# Minibinder design against a viral A-type inclusion protein

Target, the viral A-type inclusion protein from the Bacteroidota/Chlorobiota group: MRLIFLYVFILISCESKVDTHQSNMELLDDVVNIHDELMVKMKDLKSLKNELTQDGVEPDNQLILELDNARSSMMKFMKKFSEDFQFDKYPMDRESYQDIDEKGLSIVNDKLKGQKKIVLEVSELFETSIANAEAAIKN

Starting minibinder, 67 residues: SEDEDEIIDDILDFILDVVDDPEIRFRAWMYLVELIKAGESDREVLLAAIKEAIEKLDEKAKKKKKQ

Predicted complex (target, then binder):
Amino acid sequence: MRLIFLYVFILISCESKVDTHQSNMELLDDVVNIHDELMVKMKDLKSLKNELTQDGVEPDNQLILELDNARSSMMKFMKKFSEDFQFDKYPMDRESYQDIDEKGLSIVNDKLKGQKKIVLEVSELFETSIANAEAAIKN
Amino acid sequence: SEDEDEIIDDILDFILDVVDDPEIRFRAWMYLVELIKAGESDREVLLAAIKEAIEKLDEKAKKKKKQ
């Protein structure tokens, strides 16, 4: 009876680690892909700011401030991501999950959920600032 | 001219020009942030380090395909 409970506990723990790791990889993929879309759009922020400036829009105008805030939020995201995670360790080193216990994998899961929330907020700042700038230039 | 934001913008443009893989782009930028946090501020040193990191990431990806 006691050996059976130990055997079941070991099996449940192993399966739980695989599930948590798979969730971590999905969250990391989401963050990376959202970030890459924003990385490409950094050029739009710069181009729209330059165009507004050439049209005589002042640096303290709401349109300029929103473009600058979107860029600043992207920079802050990368700094915070680098505070939470190291370049060459899990979850960036995807294969090393086997050396991490379930508590460690769960801590990473919570951090990745937070990072995804932050990068989605940056995405909204990009969307809003770009749309407002494009509308103003269209006139 | 040596403003952190201007240096990051220049290196970001370089990464976008030479890398199409989103994960390699992300890793390159993450490494850039690590170097800056470690106190490196010279634009040419940072750029050279990012070029080397991209080469290593590309080599690692090719070796995984070969296996």
């Amino acid at each position: 009876m006691r050996l059976i409970f130990l055997y079941v506990f070991i099996l449940i723990s192993c399966e739980s680690k695989v599930d948590t790791h798979q969730s971590n990889m999905e969250l990391l993929d989401d963050v990376v892909n959202i970030h890459d879309e924003l990385m490409v759009k950094m050029k739009d922020l710069k181009s729209l700011k330059n165009e507004l400036t050439q049209d005589g829009v002042e640096p303290d105008n709401q349109l300029i401030l929103e473009l600058d805030n979107a860029r600043s939020s992207m920079m802050k995201f990368m700094k915070k991501f680098s505070e939470d995670f190291q370049f060459d360790k899990y979850p960036m080193d995807r294969e090393s999950y086997q050396d991490i216990d379930e508590k460690g994998l769960s801590i990473v899961n919570d951090k990745l959920k937070g990072q995804k929330k932050i990068v989605l907020e940056v995405s909204e700042l990009f969307e809003t600032s770009i749309a407002n700038a494009e509308a103003a230039i269209k006139n | 001219s040596e403003d952190e934001d201007e240096i990051i913008d220049d290196i970001l443009d370089f990464i976008l020009d030479v890398v199409d893989d989103p994960e390699i782009r992300f890793r390159a930028w993450m490494y850039l942030v690590e170097l800056i946090k470690a106190g490196e501020s010279d634009r040419e040193v940072l750029l050279a380090a990012i070029k080397e990191a991209i080469e290593k990431l590309d080599e690692k990806a090719k070796k995984k395909k070969k296996q």

The site was a mostly helical target surface rich in methionine and phenylalanine, bordered by Asp36, Arg71, Arg94 and a loop carrying Phe87 and Met92. Binder helix 2 set Phe26, Trp29 and Met30 against this surface. Helix 1 lay along the target's Met39 and Arg71, and helix 3 reached its Glu95.

All structures and binding effects described here were computed, and confirming them would take experiments.

## The Met39 patch and the central surface

Round 1 introduced Leu16Met and Asp17Thr into helix 1, with no predicted change from the starting design. Methionine covered the target's Met39 and Val40 as leucine had, suggesting that either hydrophobic side chain could serve. Position 17 had no lasting contact before or after, and neither mutation was kept.

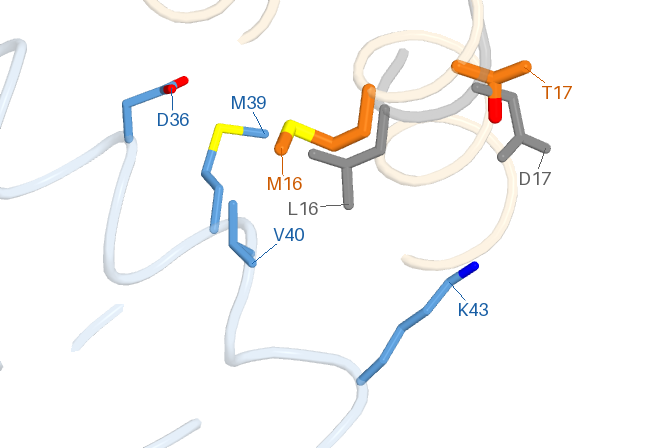
Leu16Met and Asp17Thr, with old side chains in gray, new ones in orange, and target Asp36, Met39, Val40 and Lys43 in blue. Dashes in these pictures mark polar contacts in a single prediction; the description keeps to bonds found in a majority of the models.

In round 2, Leu16Phe with Phe26Asp was disfavored by the calculation. Binder Phe26 had nestled among the target's Val31, Val32, His35, Phe77, Met78, Phe81 and Met92. Aspartate retained only Val32 and brought a negative charge near target Asp36, so lost packing and repulsion probably both mattered. The new Phe16, which traded target Val40 for Asp36, may also have contributed.

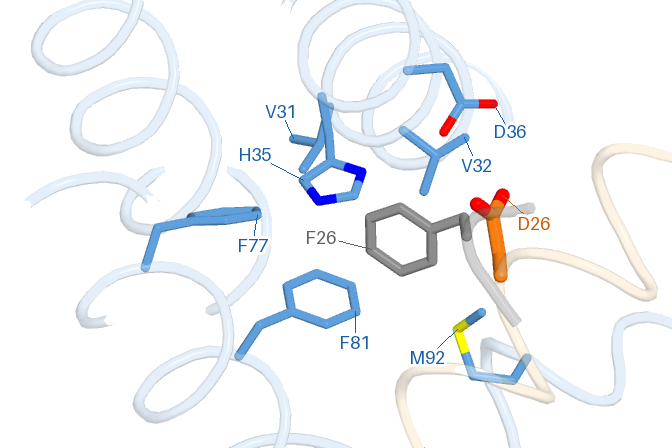
Phe26Asp with target Val31, Val32, His35, Asp36, Phe77, Phe81 and Met92.

Round 3 paired Ile8Phe with Glu34Asp and left the prediction about level. The larger residue at position 8 still rested on target Met75, while the shorter acid at 34 only grazed target Ser82 and Phe87.

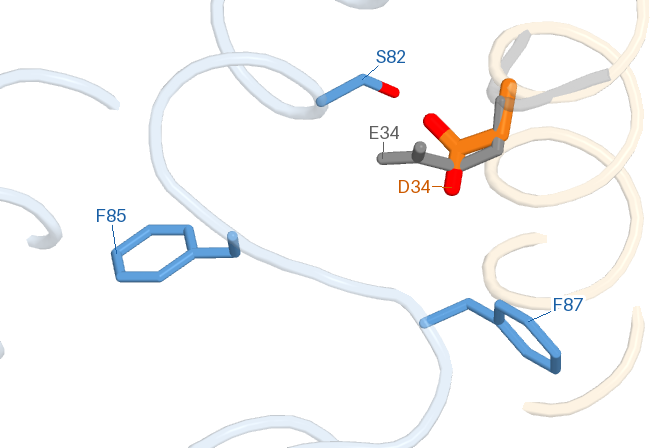
Glu34Asp beside target Ser82, Phe85 and Phe87.

Arg25Tyr and Met30Phe, in round 4, produced a large predicted loss. Tyrosine gave up the salt bridge to target Asp36 and leaned on target Met39, which lost contact with binder Ile15 and Leu16. Binder Phe30 kept methionine's partners and added the target's Met78 and Ser82. The broken charge pair and disturbed helix 1 packing offered a plausible explanation, although neither mutation was tested alone.

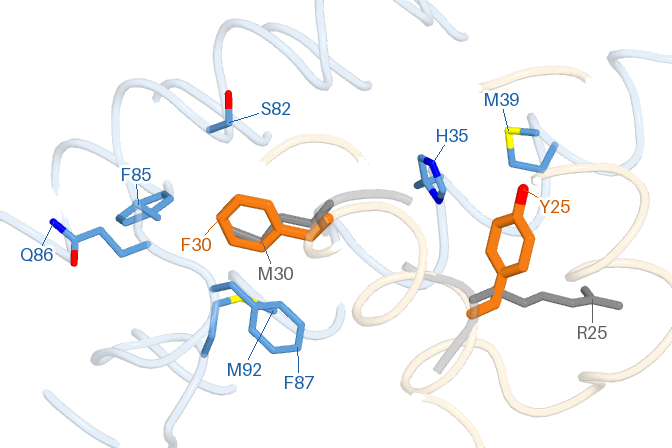
Arg25Tyr and Met30Phe with target His35, Met39, Ser82, Phe87 and Met92.

## Helix 2 and the target's Phe87 loop

Round 5 altered both ends of helix 2 with Pro22Leu and Lys37Arg, and the calculation showed no preference. Leucine took over proline's contact with target Asp36. Arginine hydrogen-bonded to the backbone of target Ser82 and lay against Glu83, but these additions brought no evident benefit. The starting sequence remained the best design so far.

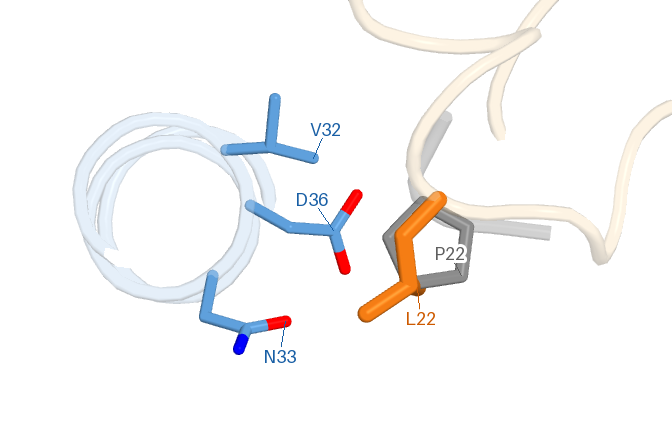
Pro22Leu near target Val32, Asn33 and Asp36.

In round 6, Arg27Lys and Tyr31Lys gave a predicted gain. Binder Lys27 preserved the packing and backbone hydrogen bond with target Met92, without arginine's close approach to the positive target Arg94. Binder Lys31 lay against target Phe87 as tyrosine had, and binder Lys60 formed a salt bridge with target Asp93. Reduced repulsion may have helped, though the gain belonged to the pair. Both mutations were carried forward.

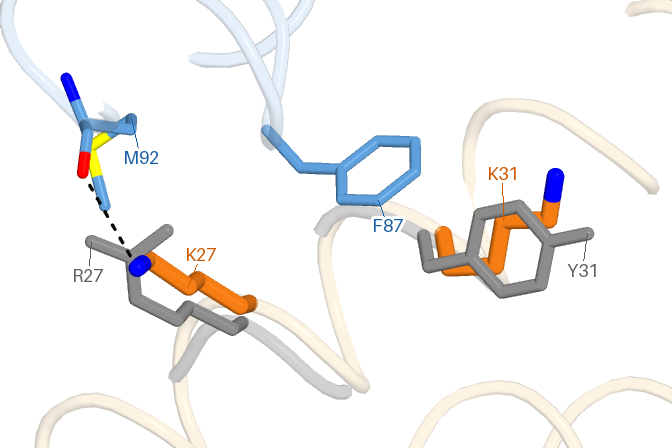
Arg27Lys and Tyr31Lys beside target Phe87 and Met92.

Round 7 added Pro22Glu and Val33Pro, a predicted loss against the new best design so far. Glutamate gained a hydrogen bond to target Asn33 but sat close to the like-charged Asp36. Proline at 33 still touched target Ser82, yet it lacks the backbone NH that a helix uses for hydrogen bonding. Either repulsion or helix strain could have been responsible, and both mutations were dropped.

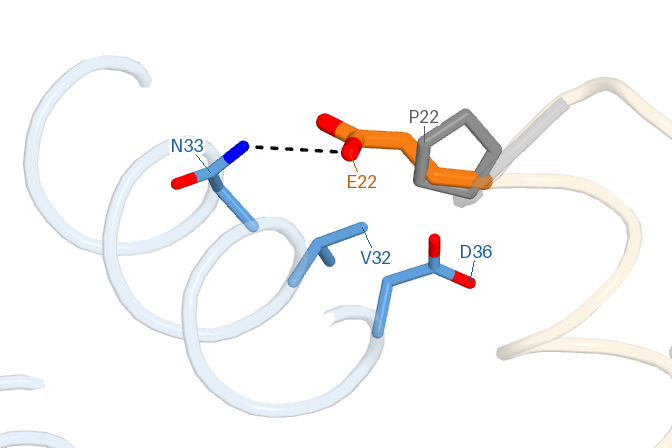
Pro22Glu with target Val32, Asn33 and Asp36.

Trp29His with Met30Phe, in round 8, was favored by the calculation. Tryptophan had spread across the target's His35, Met39, Met74, Met75 and Met78. The smaller histidine touched only His35 and Met78, but formed a hydrogen bond to His35. Binder Phe30 sat among target Phe81, Ser82, Gln86, Phe87 and Met92, and binder Lys37 gained a hydrogen bond to that serine.

New polar bonds and aromatic packing may have outweighed the loss of tryptophan's bulk. Met30Phe had also appeared in round 4, so that loss more likely arose from Arg25Tyr or from the combination. His29 and Phe30 joined the best design so far.

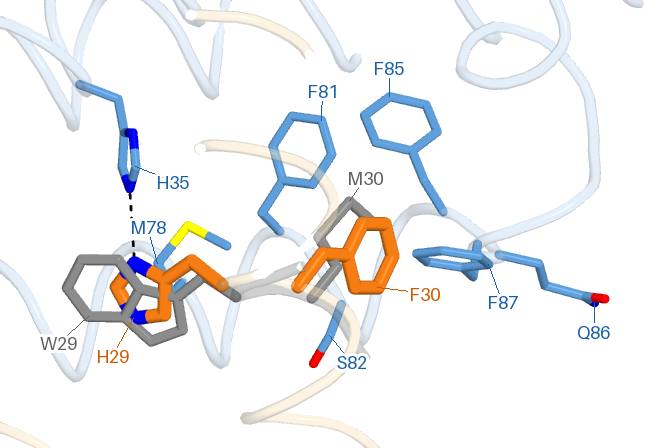
Trp29His and Met30Phe with target His35, Met78, Phe81, Ser82 and Phe87.

## The surface around Met78

Round 9 tried Ile8Thr and Val33Thr, which were neither favored nor disfavored. Threonine, similar in shape to valine, kept position 33 on target Met78 and also reached Lys79. Position 8 stayed at the fringe, and binder Lys64 lost its salt bridge to target Glu95.

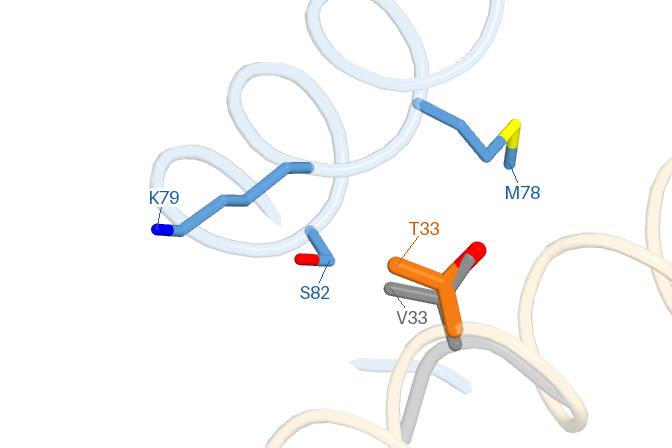
Val33Thr beside target Met78, Lys79 and Ser82.

Round 10 combined Asp20Glu with Val33Thr, and the prediction hardly moved. Threonine again met target Met78 and Lys79, while neither acid at binder loop position 20 held a contact.

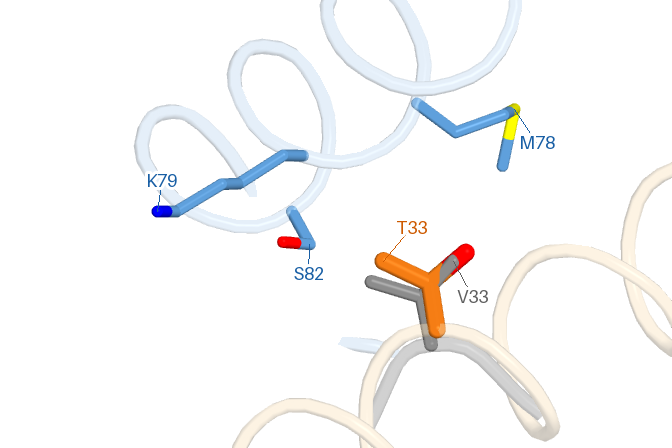
Target Met78, Lys79 and Ser82 around the binder's Val33Thr.

For Asp13Asn and Val33Thr in round 11, the computed result was a tie. Position 13 let go of target Lys43, and threonine touched only Met78 of the target. Across these pairings, a hydroxyl at 33 seemed tolerated without being useful, and valine stayed.

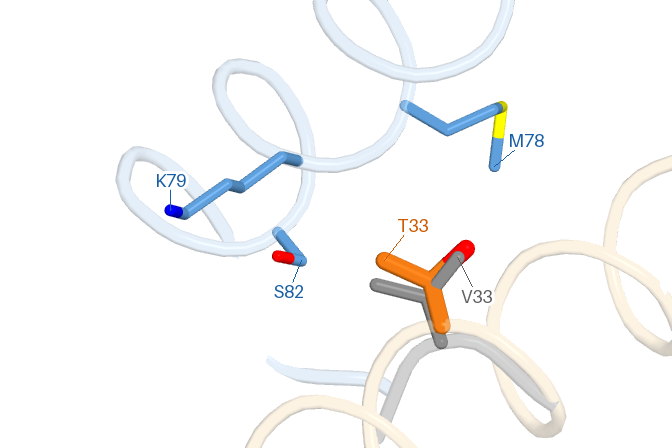
Val33Thr shown with target Met78, Lys79 and Ser82.

## The flanks: helices 1 and 3

Round 12 brought Asp13Asn and Phe14Tyr, with neither a predicted gain nor a loss. This time asparagine stayed against target Lys43, suggesting that the contact did not need a negative charge. Neither ring at position 14 engaged the target consistently.

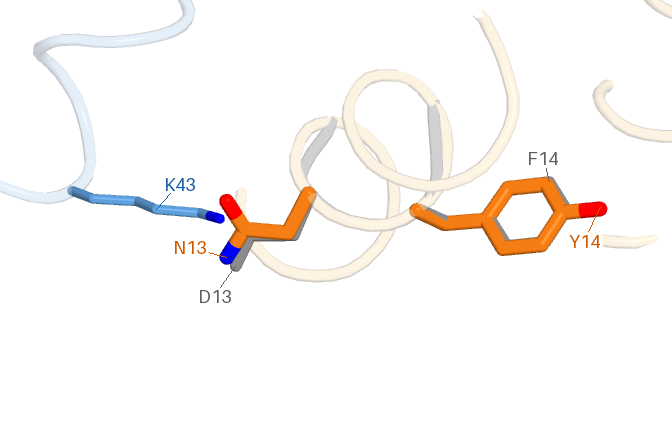
Asp13Asn and Phe14Tyr with target Lys43.

Ala61Lys and Lys65Ala, in round 13, made no appreciable difference to the calculation. They shifted a positive charge along helix 3, between positions that had no stable partner on the target.

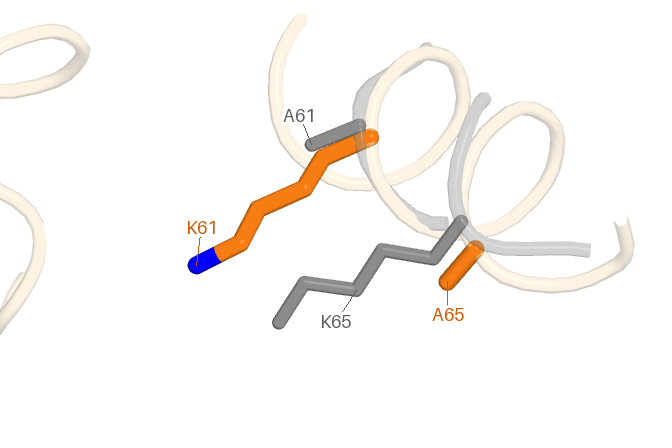
Ala61Lys and Lys65Ala, with no target residue near enough to draw.

In round 14, Ile8Thr and Ala53Thr came out even with the best design so far. Binder Thr8 skimmed target Arg71 and Met75 as isoleucine had, and Thr53 of helix 3 just brushed target Phe87. Such glancing contacts were probably too slight to matter.

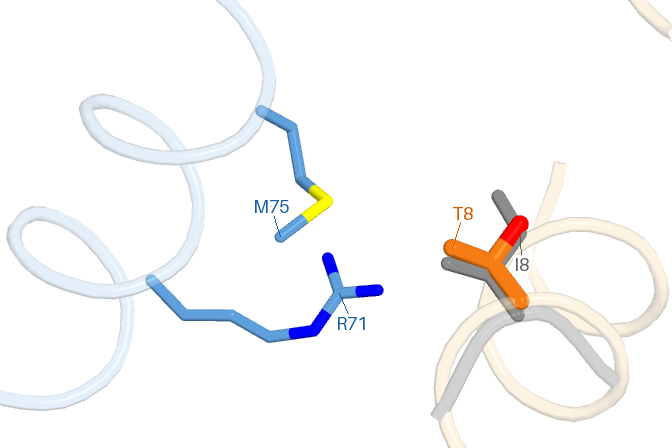
Ile8Thr near target Arg71 and Met75.

Round 15 tested Asp13Asn with Ala48Ser, and the predicted effect was neutral. Position 13 held on to target Lys43, while position 48 in helix 3 remained outside the interface.

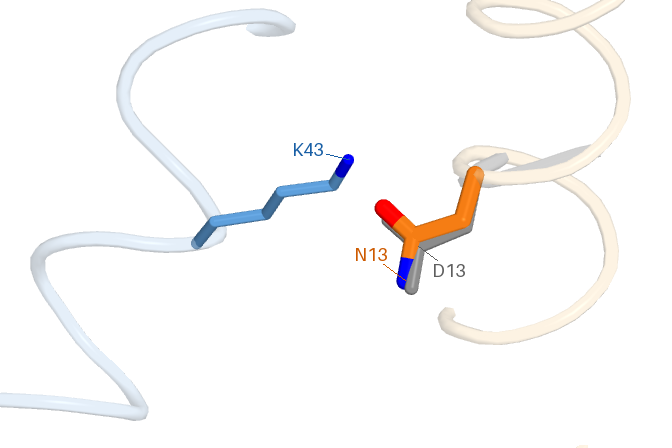
Asp13Asn beside target Lys43.

With Glu4Gln and Ile8Thr in round 16, the estimate was essentially unchanged. The charge removed at position 4 had no regular target partner, and position 8 stayed peripheral. Binder Leu12 picked up target Met75 to no apparent advantage.

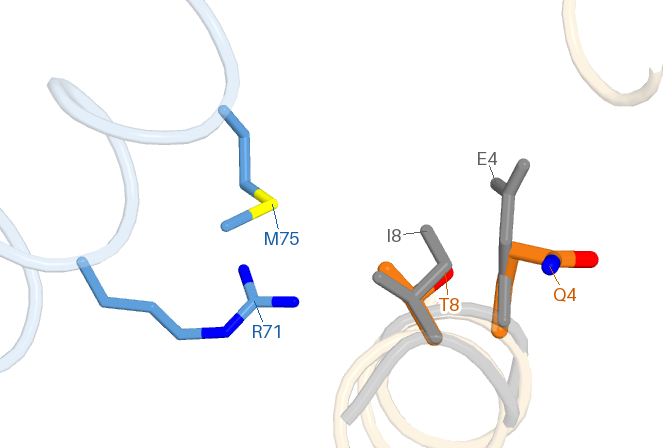
Glu4Gln and Ile8Thr with target Arg71 and Met75.

## Helix 2 between Asp36 and Arg94

Round 17 introduced Glu23Gln and Glu34Arg, for no net predicted change. Binder Glu23 had formed a salt bridge with target Arg94 while lying near the negative target Asp29. Glutamine removed both the attraction and the repulsion, which may have cancelled. Arginine at 34 made only marginal contact.

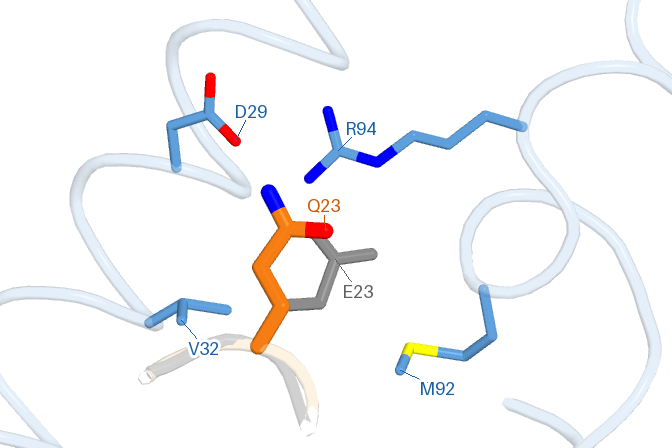
Glu23Gln among target Asp29, Val32, Met92 and Arg94.

In round 18, Arg25Lys and Phe26Ile roughly matched the best design so far in the calculation. Lysine preserved the salt bridge to target Asp36 that tyrosine had lost. Isoleucine covered less than phenylalanine but, unlike aspartate, held the target's His35, Met78 and Phe81 as well as Val32. Positive charge at 25 and hydrophobicity at 26 thus seemed more important than the exact residues. Neither mutation was adopted.

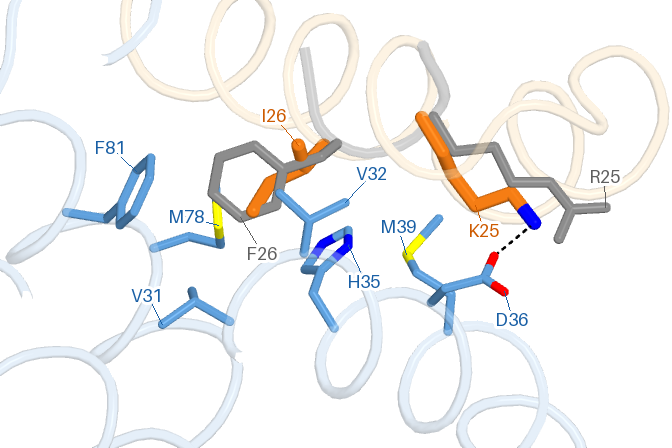
Arg25Lys and Phe26Ile with target Val32, His35, Asp36, Met39, Met78 and Phe81.

## The whole interface

The best design overall came from round 8 and carried Arg27Lys, Trp29His, Met30Phe and Tyr31Lys. The calculation favored it over the start and modelled its interface with confidence.

Final sequence: SEDEDEIIDDILDFILDVVDDPEIRFKAHFKLVELIKAGESDREVLLAAIKEAIEKLDEKAKKKKKQ

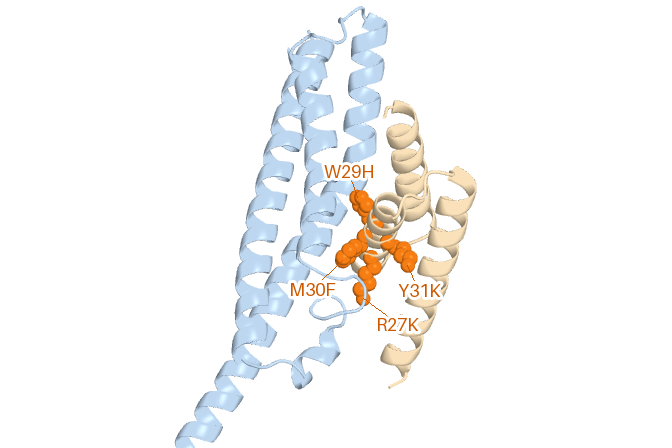
The final complex, with the target in pale blue, the binder in pale orange and side chains that differ from the start as orange spheres.

The predictions favored a binder anchored through helix 2. This meant a hydrophobic residue at 26, phenylalanine or isoleucine, next to arginine or lysine at 25 to pair with target Asp36. Histidine at 29, bonded to target His35, was favored together with phenylalanine at 30, set against target Phe81 and Phe87. Lysines at 27 and 31, along target Met92 and Phe87, were likewise favored as a pair.

Helix 1 supported the modelled interface, with Leu12, Ile15 and Leu16 on target Met39 and with Asp5 and Asp9 bridging to target Arg71, although only Leu16 among these was varied. Peripheral mutations offered no predicted gain.

The features to avoid, each inferred from a paired mutation, were an acid near target Asp36 at binder position 22 or 26, loss of the positive charge at 25, and proline within helix 2 at 33.